Side-chain swaps in an antibody Fv against a bacterial peroxiredoxin

How do you grip a surface where acidic and basic side chains sit side by side, with nonpolar patches scattered among them? Covering a charge costs it some of its water, and a partner that attracts one residue may repel the next. That is the problem at this largely helical site on a bacterial thioredoxin-dependent peroxiredoxin.

The target sequence is: MALKEGDKAPDFTLPGDDGKPLSLKKLRGKKIVLYFYPKDDTPGCTKEACGFRDSYAALKRKKVEVIGVSKDSVERHARFKEKYDLPFPLVSDEGGEAIQAYGVWKKKSLYGRSFMGIERSTFLIDEKGVLRGIWRKVKVGGHVEEVEAAIKAL

The starting Fv is: VH: QVQLVQSGAEVKKPGSSVKVSCKASGGTFSDNKINWVRQAPGQGLEWMGGIISFFGITNYAQKFQGRVTITADKSTSTAYMELSSLRSEDTAVYYCARGADRKGGYGVSRDVWGQGTTVTVSS VL: QSVLTQPPSASGTPGQRVTISCSGSSSNIESRWVNWYQQLPGTAPKLLIYDNNQRPSGVPDRFSGSKSGTSASLAISGLQSEDEADYYCAAWDDSLLSRVFGGGIKLTVL

This is the structural model for those sequences.
């Protein structure tokens, strides 16, 4: 049902921003920060992506990879990466395969209206593909620091 | 049509700092990236960093991390680049540039560059 | 030496087609979009080609870009005297975590 720490992270193979397939399964041996966000080039999503960018050199030294996921197209991801100098892959999940597997497709409310959308979430995955941290309903402020602290505690 | 006007040339001593301004006129830059690129005499272009003032987000080239600070004042549509601990090899023309607008498949307008600011570092 | 390699100079005559090359690696040109900049003598650079092969508004269609593997090319057809300038390729580099420019190529129109 809902994913929990200790579960195996659901695998996927989906196009990255460069048009090439990105397979989560093939990233064994690295810790992975897999985060889901609603839409490229919007205020909260941009601040979140740039927060991970600003920490990326430190994360790479700890053998951590960052992967962002949304329903945006490959081309929109490439433009988002170029605009904000994002150094990590963005995965295009137009069909919702990974979004559904991670349980982040949720009913949301904005200005009194309900709609379906991506619940901002982050998953910390260890070198063996096991979930070690789960953040749902993420508030962007301070989030990257929370994730970094969790990585240090592994 | 937006134009970028930079502050004037500066002569600086080694170890000091310089702060170059870049003012947008005929529009704003708050929704576009402002990049700083320098060019030493007879050399090519070198990216230093940039800012997207709408989000208050900066990115710095690793070479300049710790020495460069890029800021923006939205009320005056002015960006600033400050480079500290100057050395003779920092002698260059410093450009600000507003990135081309990307319209989600509608094409791209031309980028806009400032005229450049010559900074000379000598004793 | 530049991460992106360009020949130091090239020349052509009016009406000729010239091709300017830019060599990189899997950490830049192969995985990232390439931009090209033109710098006329004594002036600031300006964007000539974006996203490998797209022209911003106002750039004549005689300028074209292409990319294959780790290499990019700028072609100028119908060469004109006003095309005499320095030309730079540029891309993000995933290894350096920085934007990088080629060393620049001086195009002379004879």
């Amino acid at each position: 049902m809902a994913l929990k720490e200790g579960d195996k992270a659901p695998d996927f193979t989906l196009p990255g921003d460069d048009g090439k397939p990105l397979s989560l399964k093939k990233l064994r041996g690295k810790k992975i920060v897999l985060y889901f966000y609603p839409k490229d080039d919007t205020p909260g999503c941009t601040k979140e992506a740039c927060g991970f960018r600003d920490s990326y050199a430190a994360l790479k030294r700890k053998k951590v990879e960052v992967i962002g996921v949304s329903k945006d197209s490959v081309e929109r991801h490439a433009r988002f990466k170029e605009k904000y100098d994002l150094p990590f892959p963005l995965v295009s999940d137009e069909g919702g395969e990974a979004i559904q597997a991670y349980g982040v497709w949720k009913k949301k409310s904005l200005y009194g209206r309900s709609f379906m959308g991506i619940e901002r979430s982050t998953f910390l995955i260890d070198e063996k593909g096991v979930l070690r941290g789960i953040w749902r309903k993420v508030k962007v402020g301070g989030h990257v620091e929370e994730v970094e602290a969790a990585i240090k505690a592994l | 049509q937006v134009q970028l006007v930079q502050s004037g040339a500066e002569v600086k001593k080694p170890g000091s700092s310089v702060k170059v301004s870049c003012k947008a006129s005929g529009g704003t830059f708050s929704d576009n990236k402002i990049n700083w690129v320098r060019q030493a005499p007879g050399q090519g272009l070198e990216w230093m960093g940039g800012i997207i003032s709408f989000f208050g987000i900066t990115n710095y080239a690793q070479k300049f991390q710790g020495r460069v600070t890029i800021t923006a004042d939205k009320s005056t549509s002015t960006a600033y680049m400050e480079l500290s601990s100057l050395r003779s090899e920092d002698t260059a023309v410093y450009y600000c540039a507003r990135g081309a607008d990307r319209k989600g498949g509608y094409g791209v307008s031309r980028d806009v560059w400032g005229q450049g600011t010559t900074v000379t570092v000598s004793s | 030496q530049s991460v992106l390699t360009q020949p130091p100079s090239a020349s052509g005559t009016p009406g000729q087609r010239v091709t300017i090359s830019c060599s990189g690696s899997s950490s830049n040109i192969e995985s990232r979009w390439v931009n090209w900049y033109q710098q006329l003598p004594g002036t600031a650079p300006k964007l000539l080609i974006y996203d490998n092969n797209q022209r911003p508004s106002g750039v004549p269609d005689r300028f074209s870009g292409s990319k294959s593997g780790t290499s990019a090319s700028l072609a100028i057809s119908g060469l004109q005297s006003e095309d005499e300038a320095d030309y730079y390729c540029a891309a993000w580099d995933d290894s350096l975590l920085s934007r990088v420019f080629g060393g620049g190529i001086k195009l002379t129109v004879l």

All structures and binding effects here are computed, and it would take experiments to confirm them. Numbering runs sequentially along each chain rather than by an antibody scheme. Antibody residues are marked heavy-chain or light-chain, and unmarked residues belong to the target. Each variant is built on, and compared with, the best design so far, called the parent.

1. Heavy-chain K33D replaces a CDR-H1 lysine that forms a salt bridge with D85. Adding this swap should make predicted binding weaker. The model cannot place the variant reliably, but the likely reason is that an attractive charge pair becomes two neighboring acids.

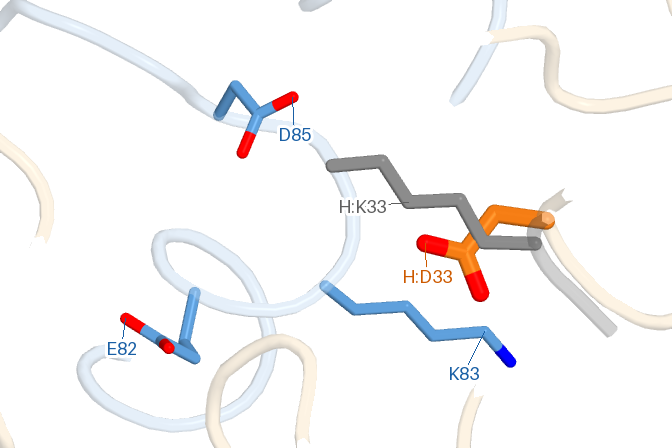
Heavy-chain K33D is overlaid on the parent's pose near E82, K83 and D85, with the old side chain gray, the new one orange and target residues blue. The close-ups each come from a single predicted structure, whose polar contacts are dashed; the description keeps to bonds found in a majority of the models.

2. Heavy-chain N59S + light-chain R32H changes two loops. The CDR-H2 asparagine rests against R53 and hydrogen-bonds to D85, while the CDR-L1 arginine lies against K81, despite their like charges, and hydrogen-bonds to the L86 backbone. The pair renders the Fv a less potent binder in the model. No dependable pose emerges. Either shorter side chain could lose its hydrogen bond, so neither can be singled out.

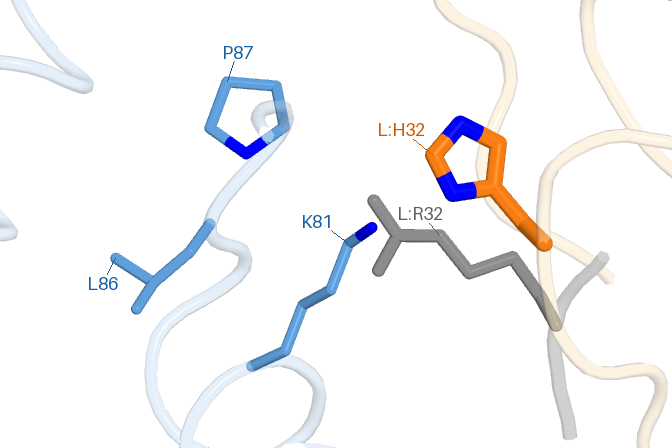
Light-chain R32H is shown with K81, L86 and P87.

3. Light-chain L97F changes a CDR-L3 leucine nestled against Y56, A57 and P87. Taken alone, this variant is predicted to bind less tightly than the parent. Its contacts are uncertain. Phenylalanine is still hydrophobic, so the trouble may be fitting a larger, flat ring where a branched side chain sits.

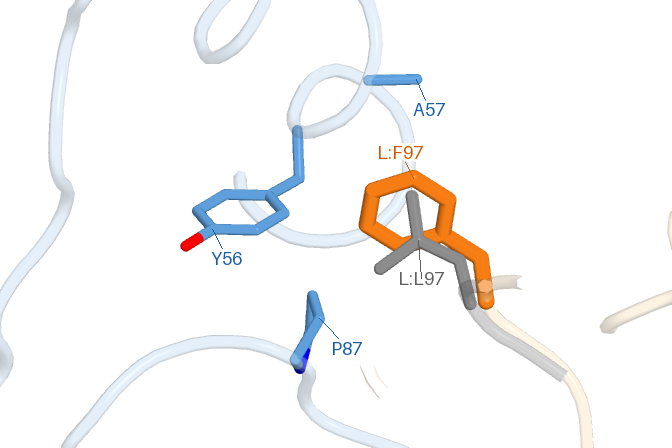
Light-chain L97F is shown with Y56, A57 and P87.

4. Heavy-chain T58R + light-chain R32V alters a CDR-H2 threonine whose backbone hydrogen-bonds to R53, along with the arginine touching K81 and L86. Evaluated together, the swaps hurt computed binding. The bound arrangement is unresolved. Valine has no side-chain donor for the L86 backbone, and the added arginine might repel R53, but these effects cannot be separated.

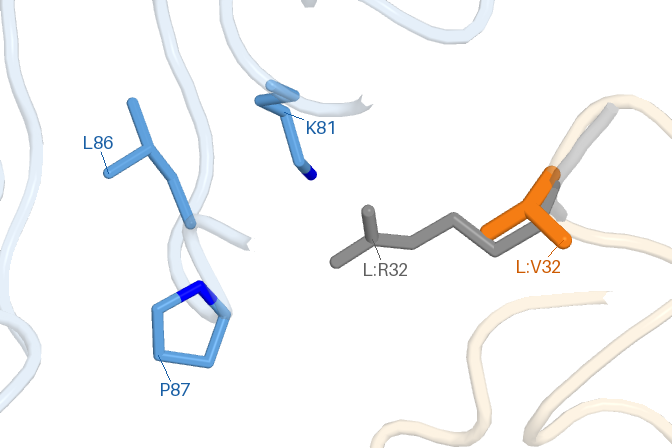
Light-chain R32V is overlaid on the parent's pose near K81, L86 and P87.

5. Heavy-chain N59Y changes only the asparagine that contacts R53 and D85. Given this swap, the variant is expected to fall short of the parent in binding. There is no trustworthy structure to inspect. Tyrosine can hydrogen-bond, but its ring may crowd the site and carry the hydroxyl too far out.

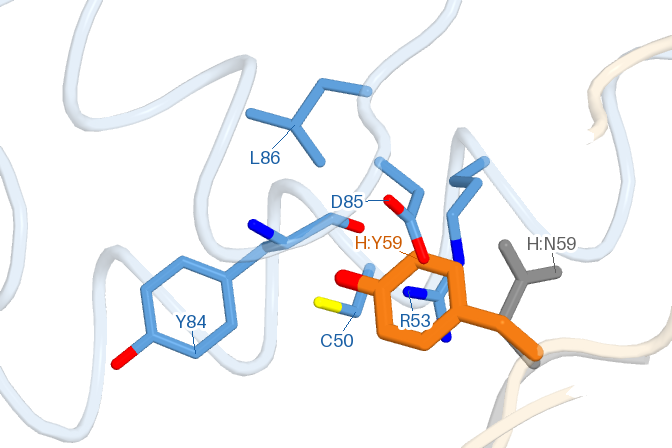
Heavy-chain N59Y is overlaid on the parent's pose near C50, R53, Y84, D85 and L86.

6. Heavy-chain N59K + light-chain W92N replaces that same asparagine and a CDR-L3 tryptophan lying against D85. By the calculation, this variant probably binds less strongly. It finds no convincing position on the target. A lysine close enough to pair with D85 could also be repelled by R53, and asparagine gives up the tryptophan's broad contact surface. Either could contribute.

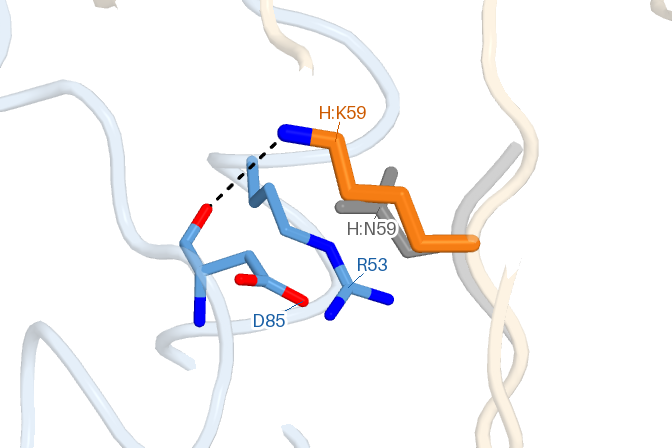
Heavy-chain N59K is shown with R53 and D85.

7. Heavy-chain F55E + heavy-chain N59G exchanges the CDR-H2 phenylalanine covering P43, T46 and Y84, and the asparagine at R53 and D85. Adding both should weaken predicted binding. New contacts cannot be assigned. Putting a carboxylate on a mostly nonpolar patch is plausibly costly, though so is deleting the asparagine side chain.

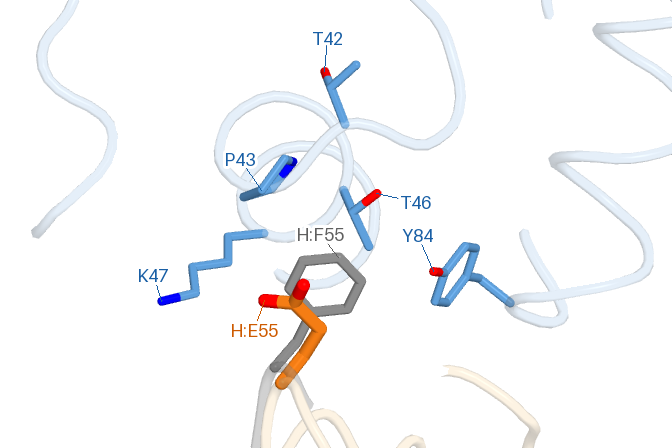
Heavy-chain F55E is shown with T42, P43, T46, K47 and Y84.

8. Light-chain E30Q neutralizes a CDR-L1 glutamate that only grazes K20. The swap renders the modelled Fv about as potent a binder as before, and the parent stays. The glutamine has no lasting target contact, which suggests that this peripheral charge contributes little in the current parent.

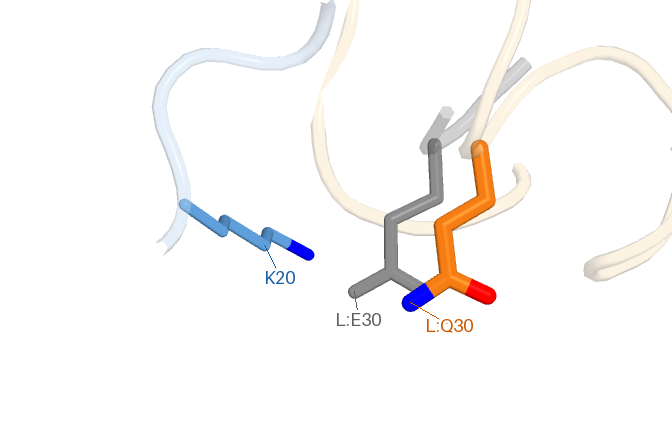
Light-chain E30Q is shown with K20.

9. Heavy-chain I57R replaces a CDR-H2 isoleucine that leans on K47 and C50. On its own, the swap is predicted to leave the Fv binding less tightly than the parent. The arginine's placement is unclear, but a long, positive side chain may suit the contact with C50 poorly and could repel K47.

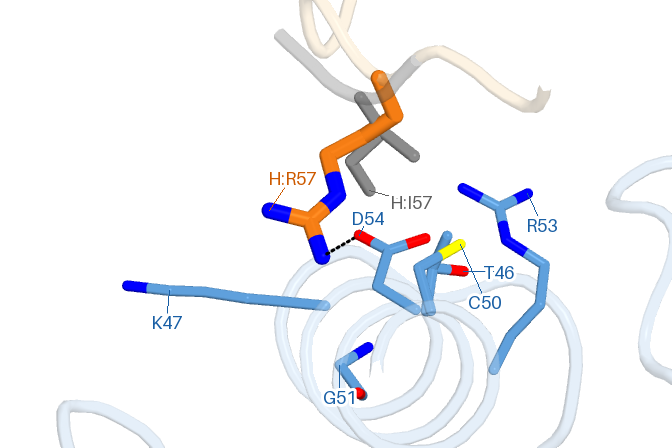
Heavy-chain I57R is shown with target residues including T46, K47, C50 and R53.

10. Light-chain L97N returns to the leucine against Y56, A57 and P87. When evaluated, the swap hurts computed binding. The model offers no reliable geometry. Asparagine is close to leucine in size but polar, so this result and the phenylalanine variant suggest that both hydrophobicity and shape matter here.

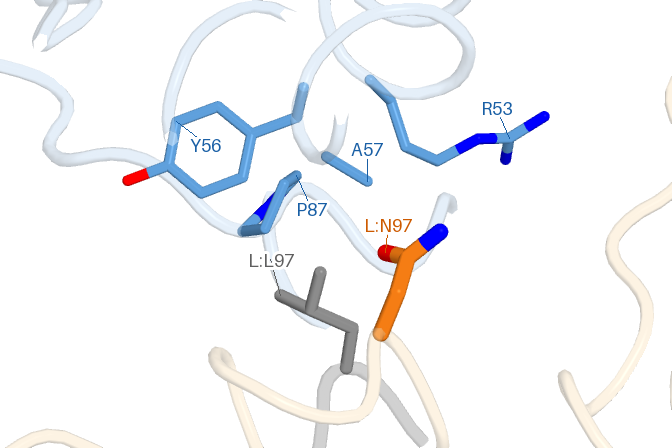
Light-chain L97N is shown with R53, Y56, A57 and P87.

11. Heavy-chain N59D turns the amide beside R53 and D85 into a carboxylate. With this swap, binding is expected to fall short of the parent's. No clear pose results, but because shape hardly changes, chemistry is the likely cause. Aspartate might attract R53, yet it loses the hydrogen-bond donor for D85 and brings a like charge next to it.

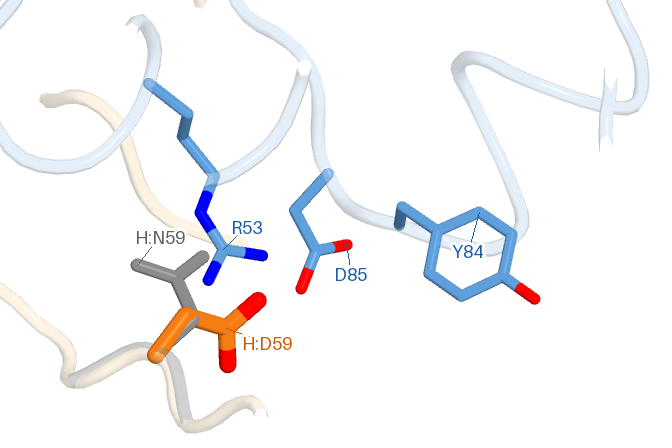
Heavy-chain N59D is overlaid on the parent's pose near R53, Y84 and D85.

12. Heavy-chain I57R + light-chain R99E combines the swap at K47 and C50 with a charge reversal in CDR-L3. The original light-chain arginine forms salt bridges with E82 and D85 and hydrogen-bonds to the E82 backbone. This variant probably binds less strongly, according to the model. Its interface is undefined. Glutamate would plausibly repel both acids, but the heavy-chain swap is already unfavorable alone, so the reversal's own cost is unknown.

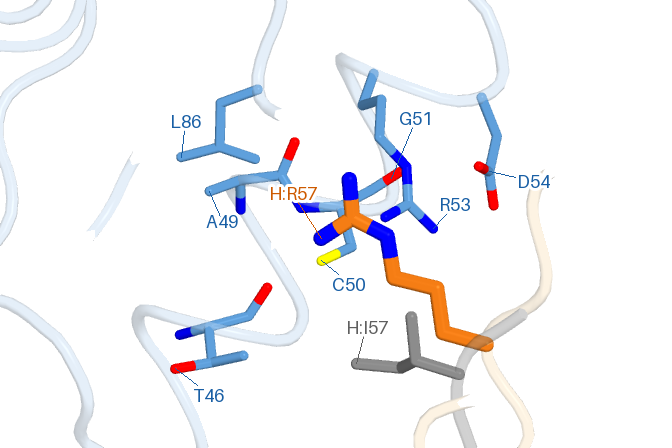
Heavy-chain I57R is overlaid on the parent's pose near target residues including T46, C50, R53 and D54.

13. Light-chain W92Y exchanges the tryptophan against D85 for tyrosine. Adding this swap should make predicted binding much tighter, and the variant becomes the parent. Tyrosine keeps the D85 contact and also rests against P87. Its smaller ring probably fits this target loop better while preserving an aromatic face, which the asparagine in variant 6 lacks.

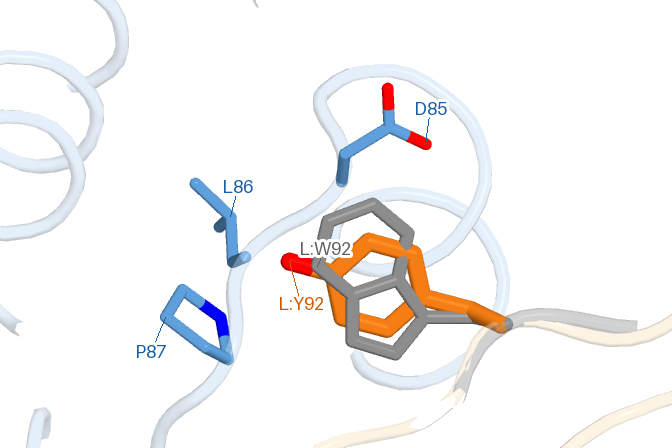
Light-chain W92Y is shown with D85, L86 and P87.

14. Heavy-chain I57P + light-chain R32H changes the isoleucine, which touches C50 in this parent, and the arginine at K81 and the L86 backbone. The pair renders the Fv a far less potent binder in the calculation and is not kept. The complex cannot be modelled with confidence. Proline may distort CDR-H2, and histidine may not reach L86, but neither swap is tested alone.

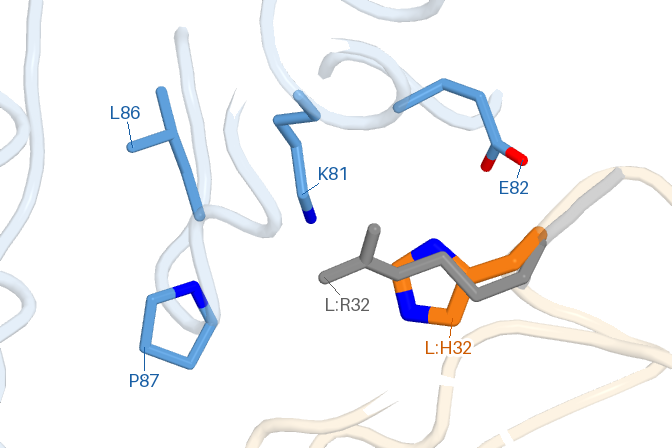
Light-chain R32H is overlaid on the parent's pose near K81, E82, L86 and P87.

15. Heavy-chain G56D + heavy-chain G104V replaces glycines in CDR-H2 and CDR-H3, neither in steady contact with the target. Taken together, the swaps are predicted to give tighter binding than the parent, and both carry forward. Neither new side chain makes a persistent contact, so contacts do not explain the gain. Reduced loop flexibility is one possibility, with no way to say which swap matters.

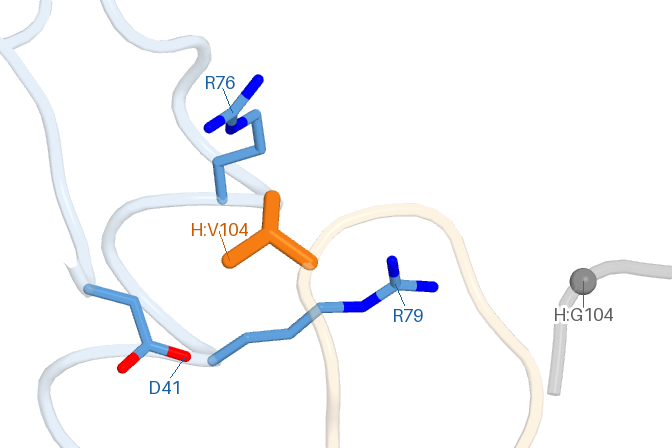
Heavy-chain G104V is shown near D41, R76 and R79, with the earlier Fv overlaid on the variant's pose.

16. Light-chain D94N neutralizes a CDR-L3 aspartate that just brushes L86 and P87. The model indicates that this variant probably binds more strongly, and it becomes the parent. The asparagine makes only glancing contact with Y56, K60, L86 and P87. Elsewhere, heavy-chain D31 gains a salt bridge with K83, while light-chain R32 gains one with E82 and a hydrogen bond to the K81 backbone. The benefit may therefore be indirect, with loss of the charge letting the Fv settle differently.

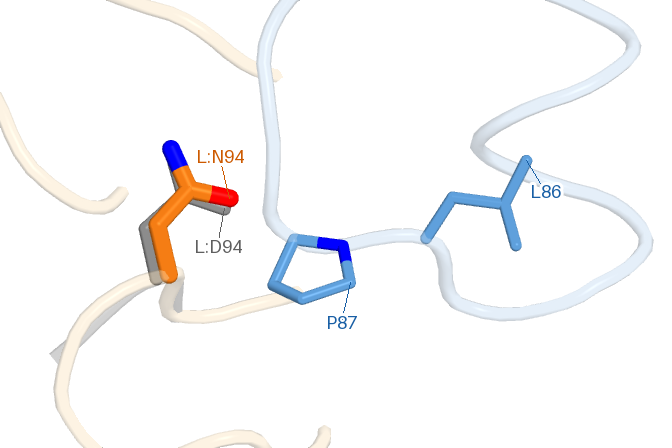
Light-chain D94N is shown with L86 and P87.

The best design overall carries heavy-chain G56D + heavy-chain G104V + light-chain W92Y + light-chain D94N. It has a confidently modelled interface and is predicted to bind far better than the starting Fv.

Its sequence is: VH: QVQLVQSGAEVKKPGSSVKVSCKASGGTFSDNKINWVRQAPGQGLEWMGGIISFFDITNYAQKFQGRVTITADKSTSTAYMELSSLRSEDTAVYYCARGADRKVGYGVSRDVWGQGTTVTVSS VL: QSVLTQPPSASGTPGQRVTISCSGSSSNIESRWVNWYQQLPGTAPKLLIYDNNQRPSGVPDRFSGSKSGTSASLAISGLQSEDEADYYCAAYDNSLLSRVFGGGIKLTVL

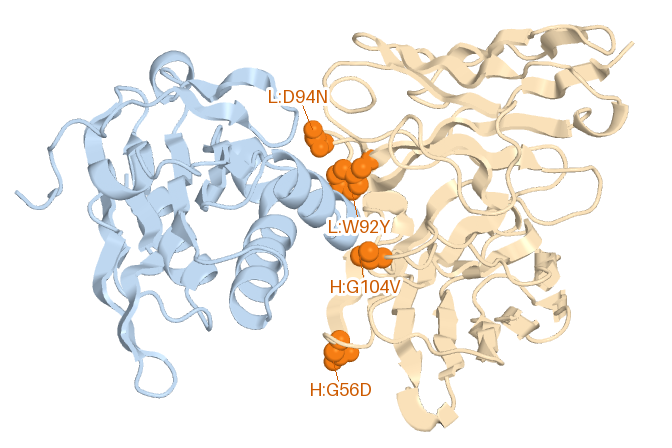
The whole final complex is shown with the target pale blue, the Fv pale orange and side chains that differ from the start as orange spheres.

So what does this target want? The predictions favor positive charges and hydrogen-bond donors around D85 and E82. Heavy-chain K33 pairs with D85, light-chain R99 pairs with both acids, and heavy-chain N59 supplies a neutral amide between D85 and R53. Light-chain R32 and W33 add contacts along the helix bearing E82, though neither is tested in isolation.

For the nonpolar contacts, the predictions favor fit over bulk: tyrosine at light-chain 92 against D85 and P87, leucine at light-chain 97 against Y56, A57 and P87, and isoleucine at heavy-chain 57 against C50. Heavy-chain I52 and F55 cover Y84. At the margins, the model prefers neutral asparagine at light-chain 94 and, as a pair, heavy-chain D56 and V104.

The predictions argue against acids facing D85, polar or charged replacements on the nonpolar patches, and bulky rings at heavy-chain 59 or light-chain 97. On a surface this mixed, check every neighbor of a target residue before adding a charge to pair with it.